The target, a bacterial FHA domain-containing protein: MSTAAVMSSGFPGPDRRRHRVYVTRNTEYHFRDGFCVAVRDRRTGDFLRGHLALRRRIHGGLKFYLNGAIVPNPGDPQPGEALYFAYEGRDLVTSPLERVDRPEKVLVESYPPLS

The starting antibody Fv: VH: EVQLVESGGGLVQPGGSLRLSCAASGFPFGFSGMNWVRQAPGKGLEWVGEILAKSGGYTTHYAESVKGRFTISRDDSKNSLYLQMNSLKTEDTAVYYCARSYLYADGRGYSVVILDPWGQGTTVTVSS VL: DIVMTQTPLSLSVTPGQPASISCKSSQSVLDSKGATQLNWVLQKPGQSPQRLIYEVSNRFSGVPDRFSGSGSGTDFTLKISRVEAEDVGVYYCMQGVTLITFGQGTKLEIK

This is the structural model for those sequences.
């Protein structure tokens, strides 16, 4: 799929393009292939092994406005939008997204097992 | 923009039946929990019941005051929530709101149940 | 069923003065995951209810910082440090541990 010159733009190794980190006010949501594989508390740096988002996929972003309006984005969430996930009978909604990062390989290797 | 619109309210005699509808737009209805909440004239809010999304098996729960008389259903293909009210009593007189429920994660390993948004309400009057 | 009891049921406040609303639950509103399922909802005159505070003390976006929530166990408080005209309405505490129940509401008026 890739040329010898560029496997993918900015990709330092085979797993970097498959990983994203969605960073909210207090939380990092770490994804592989569109599924949440790790959740980290931003203040402590600890992985939260029982988080409800684990093993879930993002179904979009939600923009909450001061007048009470809620505007969905069915695509990739943008900064200022809450992430939302399908969950057991109710969607799970986060605080607004601050940024999306690509994680370093060493961090990905430290993800706790989902088992 | 308006996200939830209730309809079907009206005047009905005690013992009668009425069916309320709630049309939803502007959020992922099929993934959301949905609720009915009522407010009797001059009184506070009273939760009537809920129906969970398909991912929760469409499970319903009801307040004791309406259990056995009211039935909540939904049609995800029409983004619609329904309340069938049977054996109506004068104390069922209220404005009926529909409201979406979701789990809000502040990112500290737990989540809280939030009702948002709410519709504008539809009025049910039960009197002879 | 968890009963939510608010006091006072009505509160008349001079603009610029503080307001305080108490909410007591008949049993703990702490769920098995460690969340305190205590929220505050505001219904302004002629409007539908709207979210205000989640999990005791956290303001939703757009809620002014003059609103603060506190409490633990079964005793919770909503405070407004300096009441403004736009704050009039009925304030409800709400629990989400076992089904959903509301307090009776506290009507806030301006003198």
């Amino acid at each position: 799929m890739s040329t010898a010159a560029v496997m993918s733009s900015g990709f330092p190794g085979p797993d970097r393009r498959r990983h994203r980190v969605y960073v909210t006010r207090n939380t990092e949501y770490h994804f592989r292939d569109g599924f949440c594989v790790a959740v980290r508390d931003r203040r402590t740096g600890d992985f939260l092994r029982g988080h409800l988002a684990l093993r879930r996929r993002i179904h979009g972003g939600l923009k909450f406005y001061l007048n009470g309006a809620i505007v969905p984005n069915p695509g990739d969430p943008q900064p200022g939008e809450a992430l939302y996930f399908a969950y057991e009978g109710r969607d799970l909604v986060t605080s607004p997204l601050e940024r999306v990062d690509r994680p370093e390989k060493v961090l990905v290797e430290s993800y706790p097992p989902l088992s | 923009e308006v996200q939830l619109v209730e309809s079907g309210g009206g005047l009905v005699q005690p013992g009668g039946s009425l069916r309320l509808s709630c049309a939803a737009s502007g959020f992922p209805f099929g993934f959301s929990g949905m609720n009915w909440v009522r407010q009797a004239p001059g009184k506070g809010l009273e939760w009537v019941g809920e129906i969970l999304a398909k991912s929760g098996g469409y499970t319903t729960h009801y307040a004791e005051s309406v259990k056995g008389r009211f039935t909540i259903s939904r049609d995800d293909s029409k983004n619609s929530l329904y309340l069938q009210m049977n054996s109506l009593k004068t104390e069922d007189t209220a404005v009926y709101y529909c409201a979406r429920s979701y789990l809000y994660a502040d990112g500290r390993g737990y989540s809280v149940v939030i009702l948002d948004p709410w519709g504008q309400g539809t009025t049910v009057t039960v009197s002879s | 069923d968890i009963v939510m009891t608010q006091t006072p049921l009505s509160l008349s406040v001079t603009p610029g003065q503080p307001a305080s609303i108490s909410c007591k639950s008949s049993q703990s509103v702490l769920d098995s995951k460690g969340a305190t399922q205590l929220n505050w909802v505001l219904q302004k005159p002629g409007q539908s209810p709207q979210r205000l505070i989640y999990e005791v003390s956290n303001r939703f976006s757009g809620v002014p910082d003059r609103f603060s929530g506190s409490g633990s166990g079964t005793d919770f408080t909503l405070k407004i440090s300096r009441v403004e005209a736009e704050d009039v309405g009925v304030y409800y505490c709400m629990q989400g541990v076992t089904l959903i129940t509301f307090g009776q509401g506290t009507k806030l008026e301006i003198k």

The site centred on target residues G89 to V93, where CDR-H3 paired backbone to backbone with a strand, and R90 and D91 formed salt bridges. A hydrophobic patch (F64, I70, Y84) and a polar region (R25, N26, R43) completed it. Antibody residues are marked heavy or light and numbered sequentially along each chain; unmarked residues are the target's. All structures and effects here were predicted, and none was measured.

## Step 1: heavy 31 and 107

Heavy F31A/G107T replaced a ring lying against H59 and A86, and a glycine whose backbone bonded to T27. The pair was predicted to be harmless, but was not adopted. The alanine kept a backbone bond to D91, while the threonine bonded to T27 and met D41. Gains and losses may have cancelled.

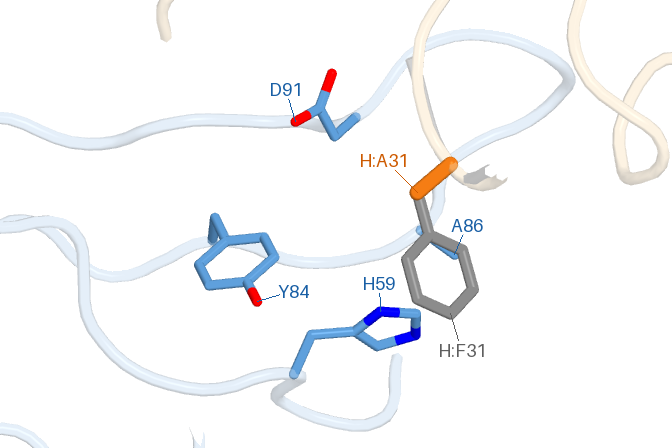
Heavy F31A near H59, Y84, A86 and D91, with the old side chain gray, the new one orange and target residues blue. Only one of the repeated predictions is pictured each time, with dashes for its possible hydrogen bonds; the text follows the consensus of the predictions, so the two can differ.

## Step 2: heavy 53, 102 and 113

Heavy A53T/Y102M/V113E changed an alanine bonded to G89, a tyrosine covering D91 and V93, and a valine grazing R90. The calculation strongly disfavored it. The complex could not be placed reliably, so no contacts explained the result.

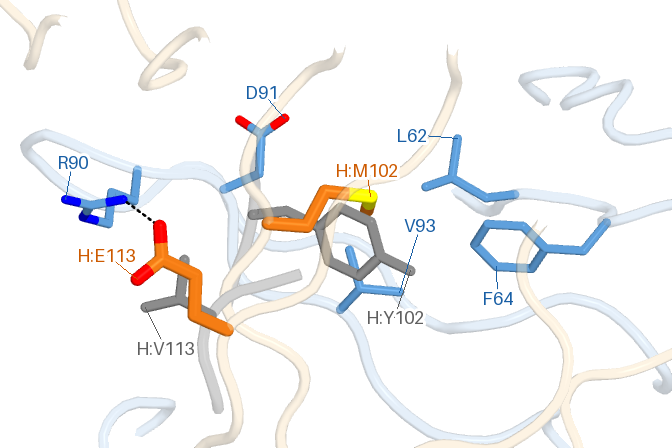
Heavy Y102M/V113E with L62, F64, R90, D91 and V93.

## Step 3: heavy 32 and 108

In heavy S32T/R108F, the old serine had skimmed G89 and D91, and the arginine had sat near R43. The predicted effect was positive, and this became the template. The threonine hydrogen-bonded to D91, while the phenylalanine only brushed D41 and R43. The new bond, relief of charge repulsion, or both could have helped.

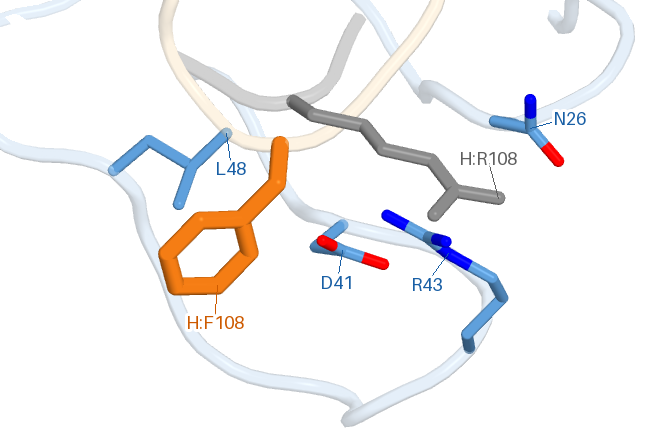
Heavy R108F beside N26, D41, R43 and L48.

## Step 4: heavy 32, 55 and 104

Heavy T32P/S55G/Y104M replaced the threonine bonded to D91, a serine bonded to the Y87 and G89 backbone, and a tyrosine spanning V93 to S95. It underperformed badly in silico. Proline and glycine lacked the bonding hydroxyls, methionine rested on T94 alone, and salt bridges to D91 and R25 disappeared. These losses probably added up.

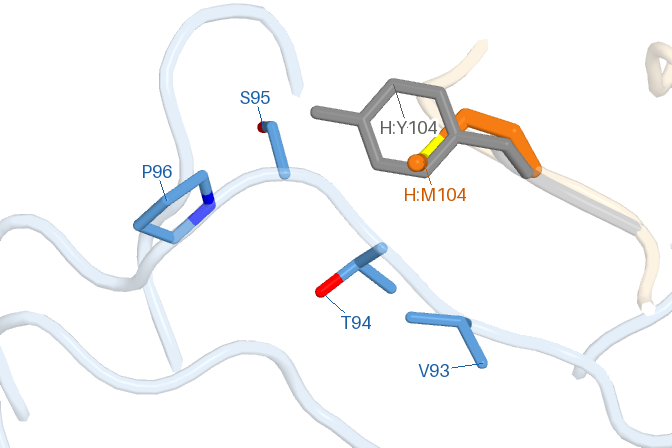
Heavy Y104M along V93, T94, S95 and P96.

## Step 5: heavy 32 and 105

Heavy T32N/A105Q altered the same threonine and an alanine backbone-paired with V93 and S95. By the model, binding became much less likely. The glutamine bonded to H51 and touched L92, but the asparagine made no bond to D91, and heavy R100 lost its salt bridge there. A looser hold on D91 may have contributed.

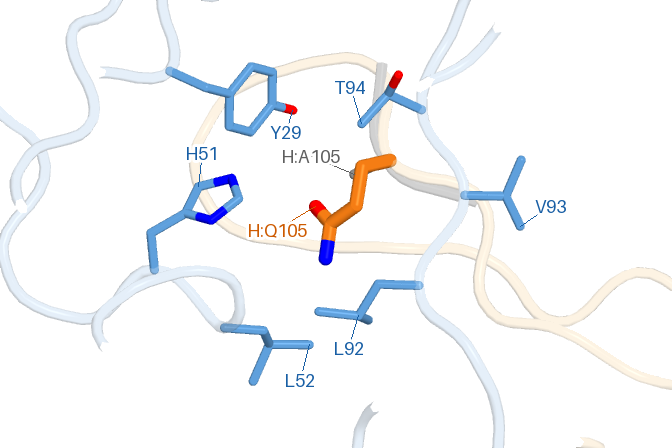
Heavy A105Q among Y29, H51, L52 and L92 to T94.

## Step 6: heavy 55, 106 and 108

Heavy S55H/D106W/F108R exchanged the serine at Y87 and G89, an aspartate engaging R25, N26 and S95, and the phenylalanine near R43. The predicted effect was strongly negative. The histidine added contacts, but the tryptophan merely grazed N26 and the arginine found no stable partner. Losing the aspartate's salt bridge and hydrogen bonds was a plausible cause.

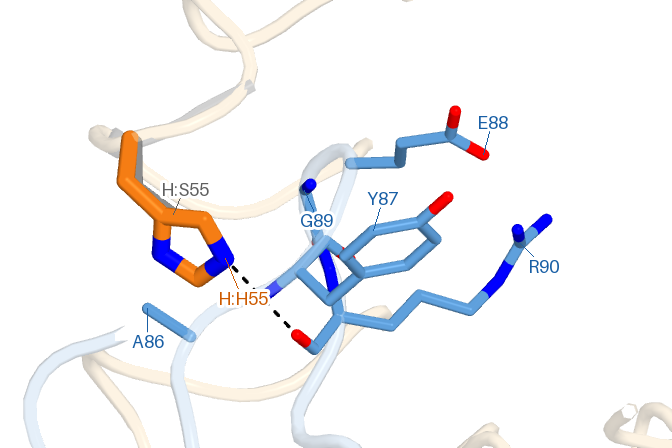
Heavy S55H against A86 to R90, with the old binder overlaid on the new pose.

## Step 7: heavy 31 and 113

Heavy F31L/V113I swapped residues resting on Y84 and A86, and on R90, respectively. The variant outperformed the template in silico and replaced it. Those contacts survived, the leucine also reached H59, and heavy F27 settled against L62, Y84 and D91. A smaller neighbour perhaps let that ring fit, though neither mutation was tested alone.

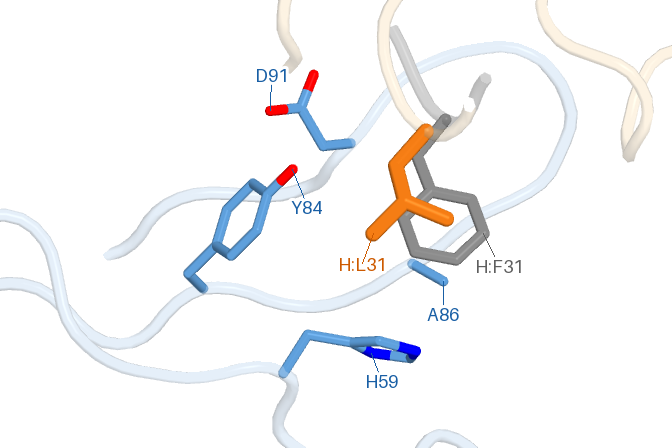
Heavy F31L with H59, Y84, A86 and D91.

## Step 8: heavy 53 and 116

Heavy A53Y/D116N changed the alanine against G89 and an aspartate at the fringe of F64 and I70. It was predicted to be very harmful. Both new residues kept the old contacts, although heavy I113 left R90 and heavy F27 left D91. These shifts did not clearly explain so large a drop.

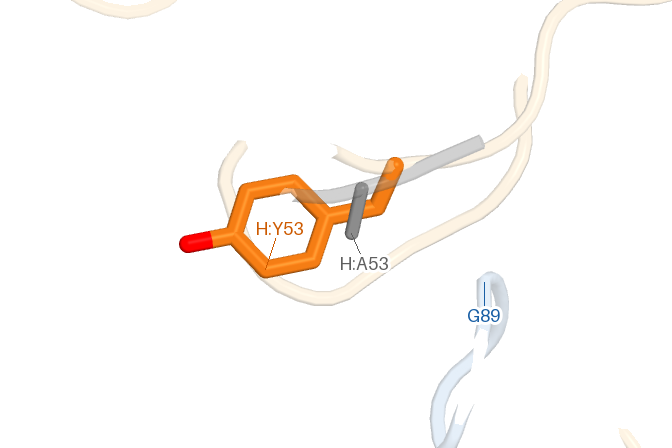
Heavy A53Y next to G89.

## Step 9: heavy 55, 109 and 117

Heavy S55R/G109N/P117Y replaced the serine bonded to Y87 and G89, a glycine near H51, and a proline on I70. The calculation heavily disfavored the combination. The arginine leaned on A86 without those bonds, the asparagine stayed peripheral, and the tyrosine just reached N67. Heavy V2 also released I70, suggesting that two anchor points had been disturbed.

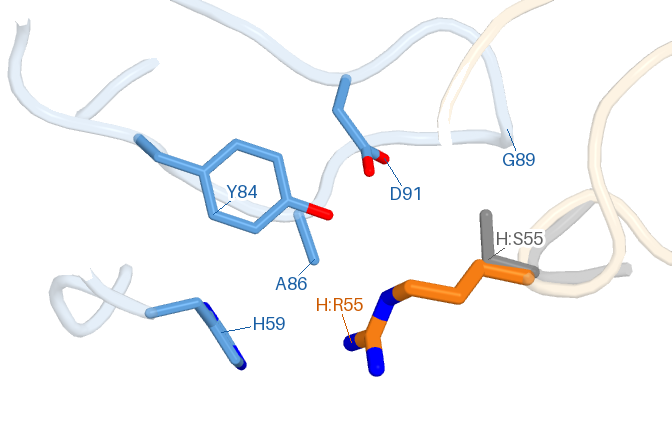
Heavy S55R with H59, Y84, A86, G89 and D91, the old binder overlaid on the new pose.

## Step 10: heavy 108 and 111

Before heavy F108D/S111K, the phenylalanine lay against R43 and the serine brushed L52. The model rated the variant far less likely to bind. The lysine pressed on L52, but the aspartate sat near D41, and heavy F27 lost its packing. Repulsion between the acids probably played a part.

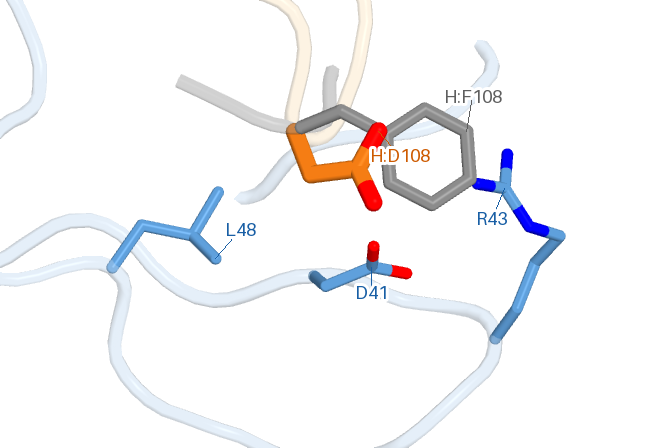
Heavy F108D near D41, R43 and L48.

## Step 11: heavy 31 and light 33

Heavy L31F restored the original residue at H59, Y84 and A86, while light K33N changed a lysine with no lasting target contact. Together they were predicted to be very harmful. Contacts at both positions were unchanged, but heavy F27 slipped off D91. The ring may have crowded its neighbour, though the contacts left the cause unclear.

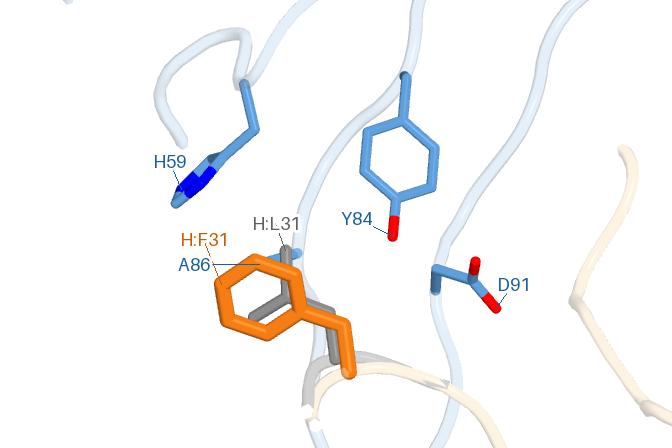
Heavy L31F facing H59, Y84, A86 and D91.

## Step 12: heavy 32 and 105

Heavy T32N/A105M revisited the threonine bonded to D91 and the alanine paired with V93. The predicted effect was neutral, and the template stayed. The asparagine again lost the D91 bond, while the methionine nestled among target Y29, H51, A53, F85 and L92. This packing, broader than glutamine's in step 5, may have compensated.

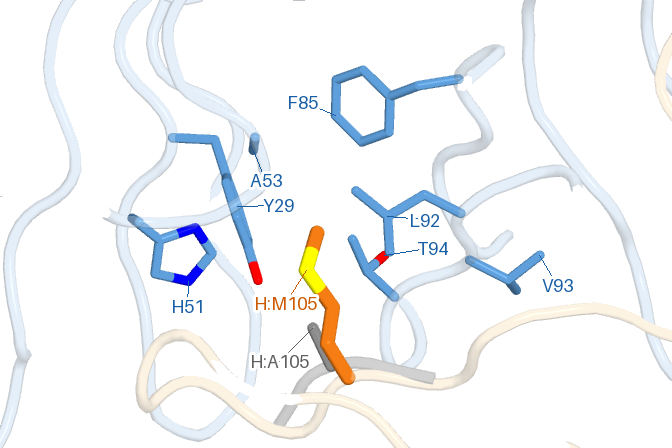
Heavy A105M among target Y29, H51, A53, F85 and L92 to T94.

## Step 13: heavy 100, 105 and 111

Heavy R100Y/A105D/S111A replaced an arginine salt-bridged to D91, the alanine paired with V93, and the serine near L52. The calculation favored it, making it the template. The tyrosine had no persistent contact and the new alanine only skimmed L52 and L92. The aspartate kept the pairing and bonded to H51, while heavy T32 engaged the D91 backbone. These bonds may have outweighed the lost salt bridge.

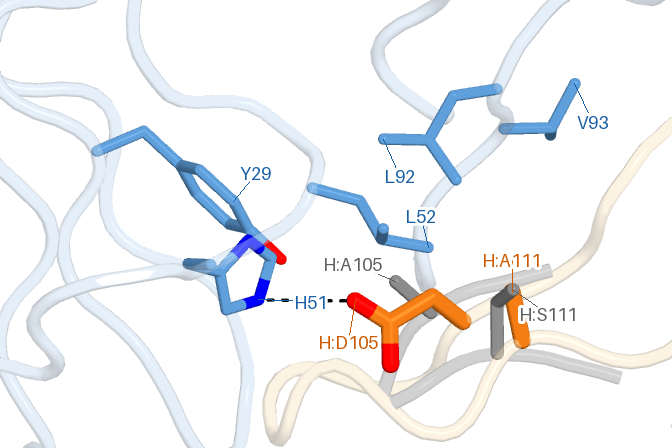
Heavy A105D/S111A with Y29, H51, L52, L92 and V93.

## Step 14: heavy 26, 27 and 103

Heavy G26L/F27V/L103K altered a glycine near P72, a ring on L62, P72 and Y84, and a leucine against Y87, R90 and L92. It underperformed by a wide margin in silico. The new leucine and valine made only glancing contacts, the lysine kept its backbone bonds but lost R90, and heavy V2 left I70. Reduced hydrophobic packing and positive charge near R90 were likely costs.

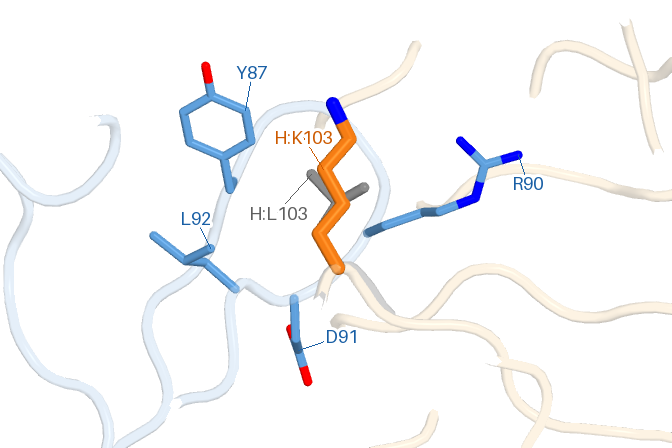
Heavy L103K beside Y87, R90, D91 and L92.

## Step 15: heavy 105 and 117

Heavy D105T/P117F exchanged the aspartate bonded to H51 and the proline on I70. Binding was about as likely by the model, so the template was retained. The threonine met L92, T94 and S95, and the phenylalanine covered F64 and I70. These gains apparently balanced the loss of hydrogen bonds to H51.

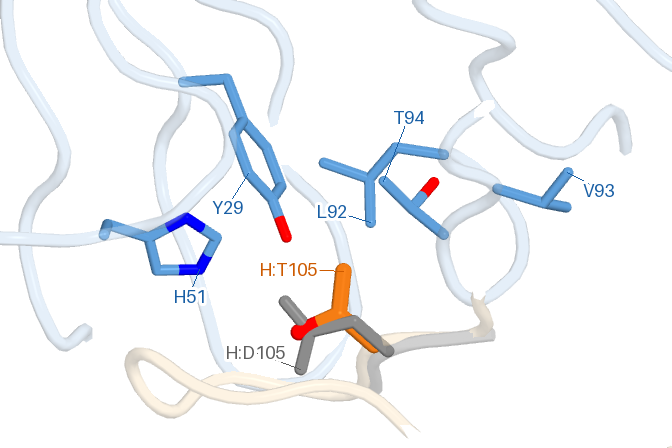
Heavy D105T near Y29, H51 and L92 to T94.

## The resulting design

The best design came from step 13 and carried heavy F31L/S32T/R100Y/A105D/R108F/S111A/V113I. It far outperformed the start in silico, with a confidently modelled interface.

Its sequence: VH: EVQLVESGGGLVQPGGSLRLSCAASGFPFGLTGMNWVRQAPGKGLEWVGEILAKSGGYTTHYAESVKGRFTISRDDSKNSLYLQMNSLKTEDTAVYYCAYSYLYDDGFGYAVIILDPWGQGTTVTVSS VL: DIVMTQTPLSLSVTPGQPASISCKSSQSVLDSKGATQLNWVLQKPGQSPQRLIYEVSNRFSGVPDRFSGSGSGTDFTLKISRVEAEDVGVYYCMQGVTLITFGQGTKLEIK

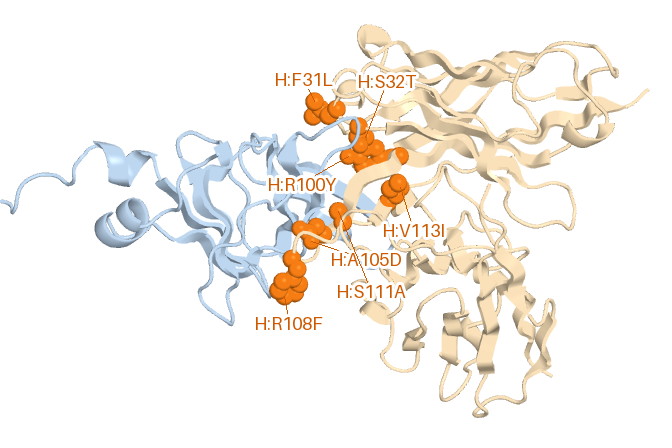
The whole final complex, with the target pale blue, the binder pale orange and side chains that differ from the start as orange spheres.

## What the predictions favored

Mutations always came in groups, so preferences at single positions are inferences. The favored interface paired the backbone of heavy 103 and 105 with D91 and V93. Around it lay hydrophobic side chains: heavy V2 and P117 on I70, heavy F27 on L62, P72 and Y84, heavy L31 on H59, heavy Y102 and Y104 on V93, and heavy L103 and I113 on R90.

The predictions also favored small hydroxyl residues at heavy 32 and 55, facing the Y87 to D91 loop, and the best design kept acids at heavy 50 and 106, opposite R90 and R25. Heavy 105 accommodated aspartate, threonine or methionine in the combinations tried, and the D91 salt bridge was dispensable.

Heavy 108, near both D41 and R43, appeared best left uncharged. The calculations also argued against combinations that enlarged heavy A53, replaced heavy S55, shrank heavy F27, or put charge at heavy 103 or 113.